Engineer: The target is a bacterial ApeI dehydratase-like domain-containing protein: MIKHPKLLASEISADKSECILEIYIPKEIIFFLGHFADTPILPGVVQVDWAIYFSEKLMDINKNNIRDIPQVKFTQVIFPDTQLFLSLKRENNKIRFRYFDEINIYSLGIFKI

The starting nanobody, numbered sequentially, is: QVQLQESGGGLVQAGGSLRLSCAASGRNPLLKAVGWFRQAPGKEREFVAAVELRSGNTYNADSVKGRFTISRDNAKNTVSLQMNSLKPEDTAVYYCAATPVVGTNPLKYLYWGQGTQVTVSS

The predicted pose of the binder on its target:
Amino acid sequence: MIKHPKLLASEISADKSECILEIYIPKEIIFFLGHFADTPILPGVVQVDWAIYFSEKLMDINKNNIRDIPQVKFTQVIFPDTQLFLSLKRENNKIRFRYFDEINIYSLGIFKI
Amino acid sequence: QVQLQESGGGLVQAGGSLRLSCAASGRNPLLKAVGWFRQAPGKEREFVAAVELRSGNTYNADSVKGRFTISRDNAKNTVSLQMNSLKPEDTAVYYCAATPVVGTNPLKYLYWGQGTQVTVSS
């Protein structure tokens, strides 16, 4: 049961305030299996959950301190088998995240910590 | 860990030249390109030029083609922007920035310098 993207590469700053991830989103991921539409897509809420997950795992963020609804803008759909970058940056009491590759900006957002 | 610092800005008369430098410290092997952006008062940050760090391929905005040249000094780990035939409309704060993917969209650039002011008087 696959719930997270495959991590191809990562770079984390020494103070853990900045993180760049290169990820691959396999078609076998559980969020595509329950989606019987003609074109399965990665749900926006999953994109936010993954940004929080990696912030906790890699940047010493306690996800239980996240009390506000994240502010997110979705600009392009993410399909199965996409390889892309996830950027995470701590700015005071916020984490800024961006999903993008050479062609697209897929989504960007902020959550309070 | 990666820090960028611009230098070389200043006041110059129209038709003149300036050379900006961007010094990089720290390492991030996922960063593949360095670019220059500029922002005039009341305007959005706009792409000026970029260079791919490995290939040396360069890219210029149409507004500066033929006048600005971006280059990389491998020995000094710096990226430079030679600006010739300057016009008053080139007046802006110039920023260098680094990215894992080259492009004109500032949202793909992850590390930014603090900026250097370029002022072109008529």

Analyst: No binder here has been made or assayed; structures and binding effects alike are predictions.

Engineer: Binder Gly103, in CDR3, has no lasting target contact. Would p.Gly103Ser be a step backward?

Analyst: No, a predicted step forward, and this mutant becomes the incumbent, the best design so far. Serine makes no lasting contact either; it may help by limiting the loop's flexibility.

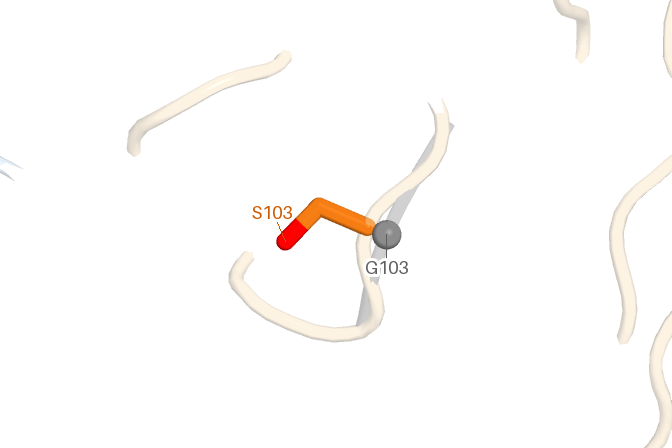
The p.Gly103Ser site, with no target residue near enough to draw; close-ups show old side chains gray, new ones orange and target residues blue. These views use one predicted model apiece and draw its polar contacts as dashes; the text follows the consensus of the predictions, so the two can differ.

Engineer: Binder Ser55, in CDR2, also lacks steady contact. Is binding lower or higher after p.Ser55Thr?

Analyst: Neither; essentially the same in the model, so the incumbent stays. Threonine's extra methyl finds no partner.

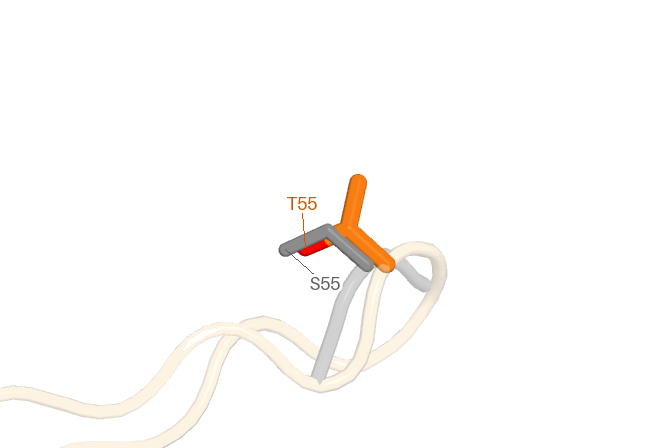
The p.Ser55Thr site, with no target residue within drawing range.

Engineer: In CDR3, Leu107 rests against target Ile105, and its backbone hydrogen-bonds to target Arg98. Is p.Leu107Pro deleterious?

Analyst: Yes, strongly so in the prediction. Both contacts survive, so they don't explain it. Perhaps proline's ring strains the loop.

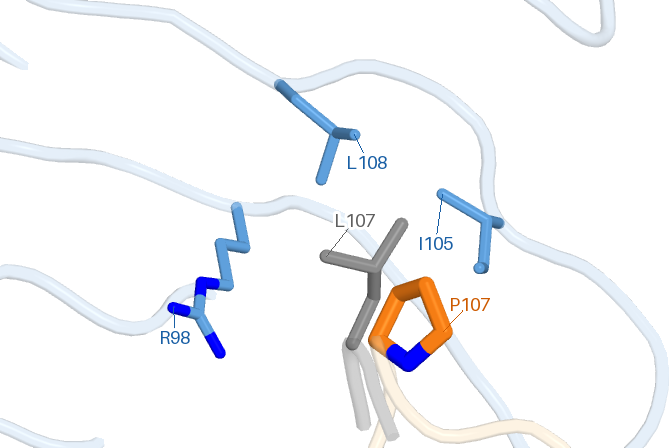
Substitution p.Leu107Pro beside target Arg98, Ile105 and Leu108.

Engineer: Next along, Lys108 lies against target Phe100 and Ile105 and hydrogen-bonds to the target backbone at Asp101 and Glu102. Would p.Lys108His set the binder back?

Analyst: Yes, predicted binding worsens. Histidine keeps the packing and the Asp101 bond but loses the Glu102 bond, while binder Leu110 gains contact with target Arg98. The shorter, mostly uncharged ring probably cannot replace lysine's amine.

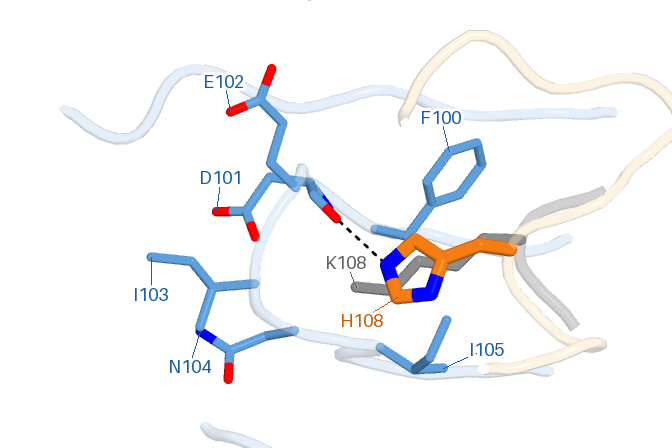
Substitution p.Lys108His beside target residues Phe100 through Ile105.

Engineer: With that lysine still holding the target's loop, is binding lower or higher after p.Lys108Arg?

Analyst: Much lower, as modelled, and the mutant cannot be placed reliably. Positive charge alone seems insufficient; arginine's broad tip may not fit where a compact amine does.

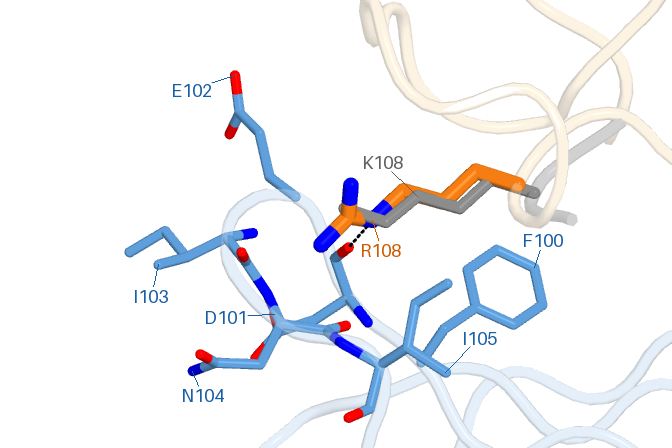
Substitution p.Lys108Arg with target residues Phe100 through Ile105.

Engineer: Binder Thr99, in CDR3, has no consistent target contact. Is p.Thr99Ser deleterious?

Analyst: No, it is predicted to be advantageous and joins the incumbent. Serine only grazes target Phe100, which explains little; dropping the methyl may let the loop settle.

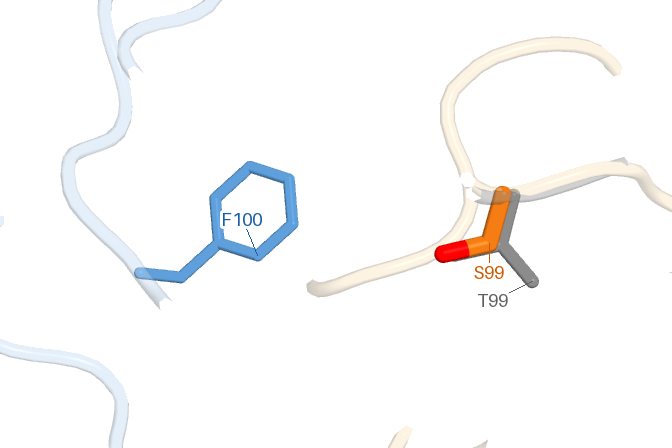
Substitution p.Thr99Ser near target Phe100.

Engineer: Its neighbor, binder Pro100, sits against target Phe85 and Phe100. Would p.Pro100Ile be a step backward?

Analyst: Yes, a large one by prediction. Isoleucine keeps both contacts and adds target Ile20, and binder Lys32 gains a salt bridge to target Glu102. However, binder Leu30 leaves target Ala9 and Ser10, and binder Val101 leaves target Asp101. Proline probably sets a loop shape that its neighbors depend on.

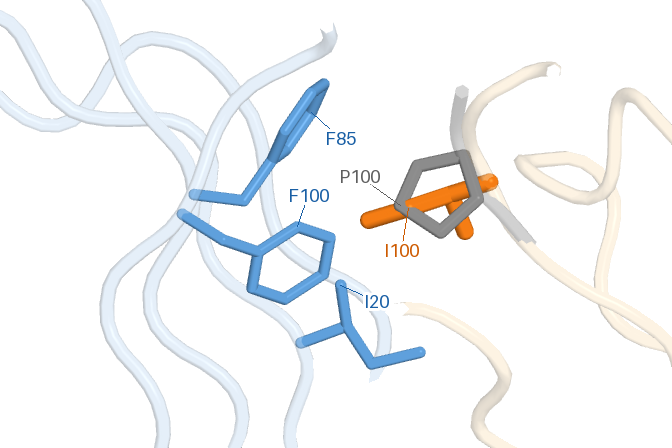
Substitution p.Pro100Ile with target Ile20, Phe85 and Phe100.

Engineer: In CDR1, Leu30 nestles against target Ala9, Ser10, Glu11 and Ile20. Is binding lower or higher after p.Leu30Gly?

Analyst: Far lower, the model says. Glycine merely brushes Glu11, so the likely cost is the lost nonpolar cover over these strands.

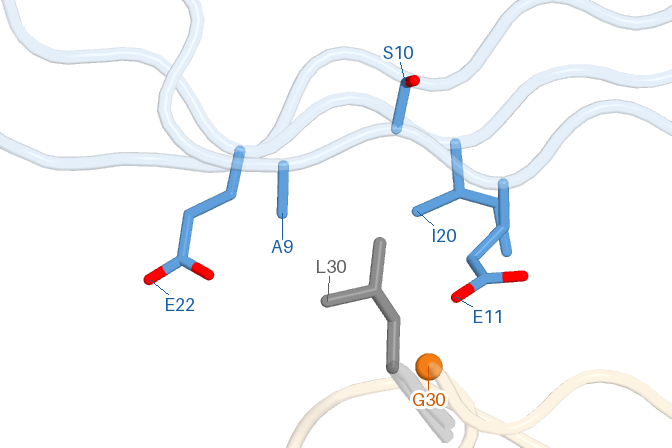
Substitution p.Leu30Gly with target Ala9, Ser10, Glu11, Ile20 and Glu22.

Engineer: Glu52 and Arg54 in CDR2 and Pro106 in CDR3 have no steady target contacts. Are p.Glu52Ser, p.Arg54Lys and p.Pro106Glu together deleterious?

Analyst: No, they are computed to be advantageous, and all carry forward. The new residues make no steady contacts either, so the gain is unexplained, and no single substitution can take the credit.

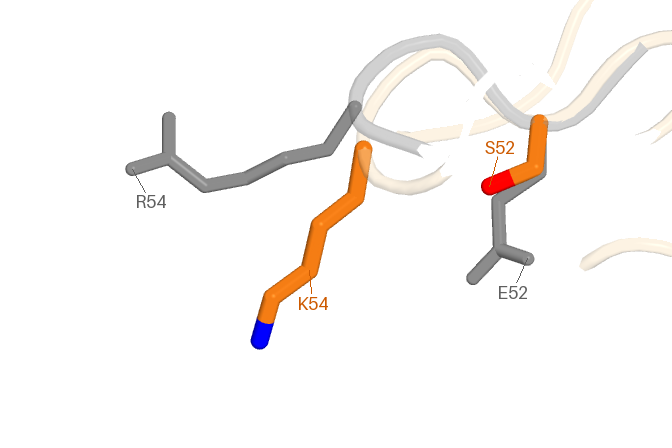
Substitutions p.Glu52Ser and p.Arg54Lys, with no target residue close enough to draw.

Engineer: Back to binder Leu107, which meets target Ile105 and Arg98. Would p.Leu107Lys be a step backward?

Analyst: Yes, modelled binding worsens. Those contacts persist, but the new charge lies near target Lys73, suggesting repulsion. Given the proline result too, this position seems to prefer an uncharged residue that leaves the backbone free.

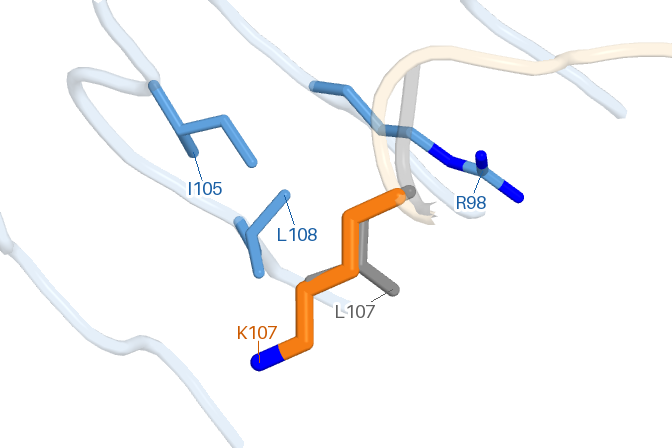
Substitution p.Leu107Lys beside target Arg98, Ile105 and Leu108.

Engineer: In CDR3, Leu110 fits against target Ile20, Ser87 and Phe100. Is binding lower or higher after p.Leu110Asp?

Analyst: Predicted to be much lower. Aspartate still touches Ile20, hydrogen-bonds to Ser87 and forms a salt bridge with target Arg98, but abandons Phe100. Binder Tyr111 loses its hydrogen bond to target Glu18 and gains contact with Ile20, while binder Gln1 meets target Ser13. The new polar bonds probably cannot repay stripping water from a charge on this greasy patch.

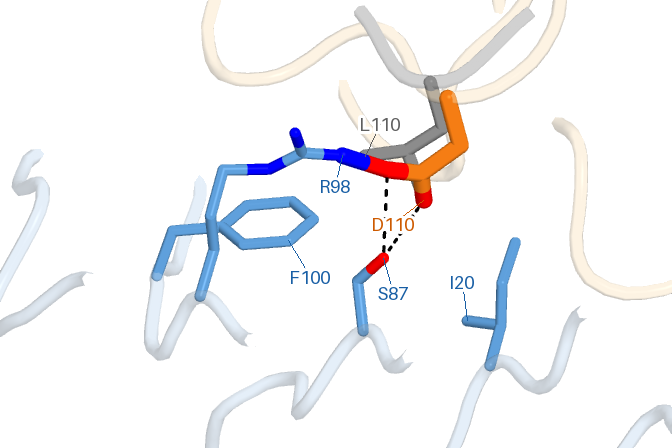
Substitution p.Leu110Asp among target Ile20, Ser87, Arg98 and Phe100.

Engineer: The incumbent's Glu106 has no stable target partner. Is p.Glu106Ala deleterious?

Analyst: No, it is neutral in the prediction, so glutamate stays. Alanine has no partner either, and the charge here appears unimportant to the earlier gain.

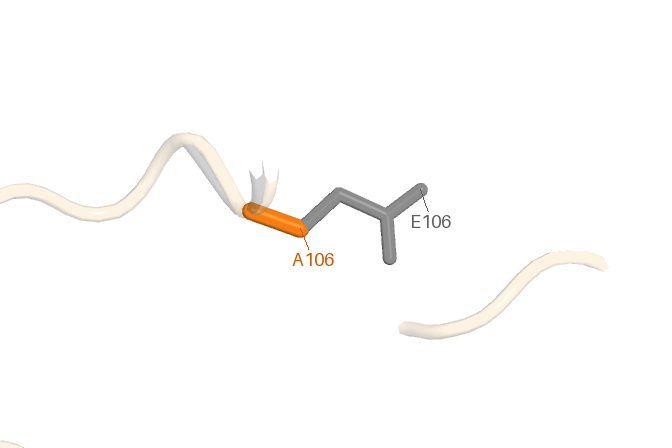
The p.Glu106Ala site, with no target residue within drawing range.

Engineer: Binder Lys108 still grips the target from Phe100 to Ile105. Would p.Lys108Gly be a step backward?

Analyst: Yes, expected binding falls sharply. Glycine only skims Phe100 and Ile105, and the hydrogen bonds vanish. Together with histidine and arginine, this suggests the site needs both lysine's slender stem and its amine.

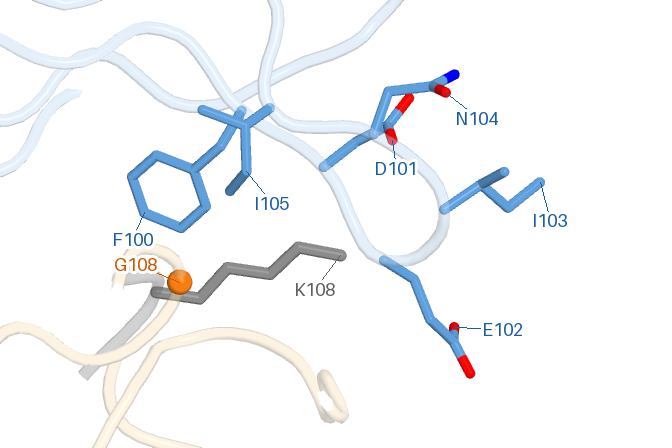
Substitution p.Lys108Gly beside target residues Phe100 through Ile105.

Engineer: Binder Leu30 covers target Ala9 through Glu11 and Ile20, CDR3's Asn105 grazes target Ile105, and Lys108 holds the target's loop. Is binding lower or higher after p.Leu30Ile, p.Asn105Asp and p.Lys108Arg?

Analyst: Far lower by prediction, with no dependable binding arrangement. Arginine did similar harm alone and could suffice, but the other substitutions cannot be judged separately.

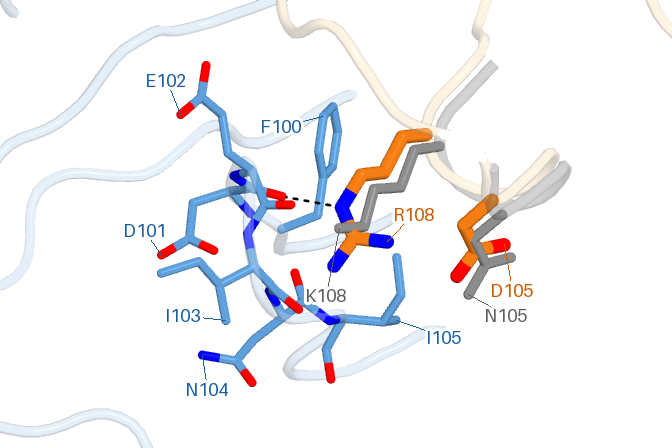
Substitutions p.Lys108Arg and p.Asn105Asp with target residues Phe100 through Ile105.

Engineer: CDR1's Pro29 leans on target Glu11, and binder Leu30 and Lys108 keep the contacts just described. Are p.Pro29Asp, p.Leu30Ile and p.Lys108Arg deleterious?

Analyst: Yes, severely in the model, and the placement is again uncertain. Aspartate might repel Glu11, but the arginine could account for the result by itself.

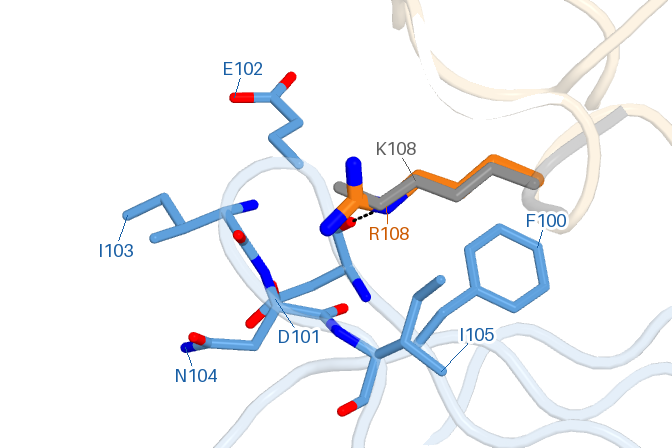
Substitution p.Lys108Arg from this combination, with target residues Phe100 through Ile105.

Engineer: In CDR3, Ser99 lightly touches target Phe100, Tyr109 brushes target Arg98, and Tyr111 both contacts and hydrogen-bonds to target Glu18. Would p.Ser99Asn, p.Tyr109Gln and p.Tyr111Asp be a step backward?

Analyst: Yes, a large predicted one, leaving no trustworthy model of the complex. Aspartate facing Glu18, the loss of aromatic rings or crowding at binder position 99 could each contribute.

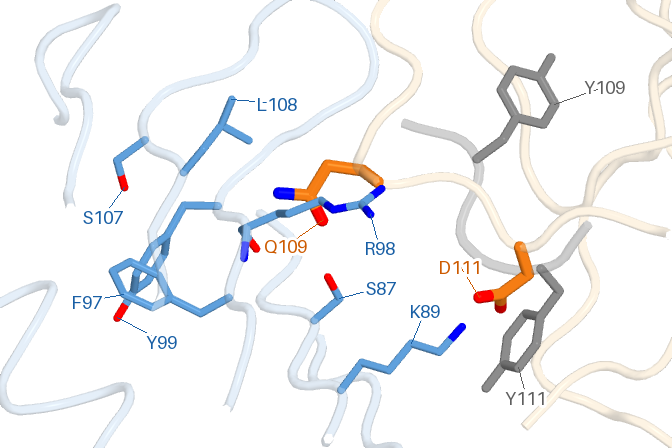
Substitutions p.Tyr109Gln and p.Tyr111Asp laid onto the incumbent's pose, near target Ser87, Lys89, Arg98 and Leu108.

Engineer: Which design is best overall?

Analyst: The incumbent, carrying p.Glu52Ser, p.Arg54Lys, p.Thr99Ser, p.Gly103Ser and p.Pro106Glu. It has a confidently modelled interface and is predicted to bind far better than the start: QVQLQESGGGLVQAGGSLRLSCAASGRNPLLKAVGWFRQAPGKEREFVAAVSLKSGNTYNADSVKGRFTISRDNAKNTVSLQMNSLKPEDTAVYYCAASPVVSTNELKYLYWGQGTQVTVSS

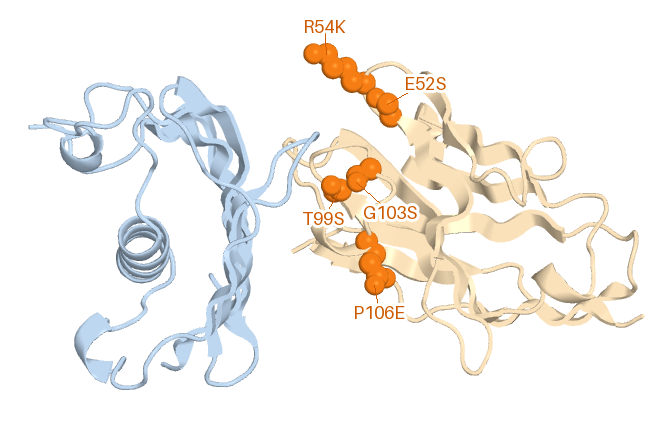
The final complex, target pale blue and binder pale orange, with side chains that differ from the start as orange spheres.

Engineer: What does this target want from a binder?

Analyst: The predictions favor nonpolar cover over its strands: binder Leu30 on target Ala9 through Glu11 and Ile20, binder Pro100 and Val101 on target Phe85 and Phe100, and binder Leu110 on target Ile20, Ser87 and Phe100. They favor lysine specifically at binder position 108, bonding to the target backbone at Asp101 and Glu102, and leucine at 107, beside target Ile105 and Arg98. Binder Asn28 and Pro29 meet target Glu11, and binder Tyr111 bonds to target Glu18, though neither these nor Val101 were changed alone.

The computed gains come from positions with little or no contact, including serines at binder 99 and 103. In the binder, the predictions argue against glycine at 30, isoleucine at 100, proline or lysine at 107, replacing Lys108, and trading Leu110's nonpolar fit for a salt bridge.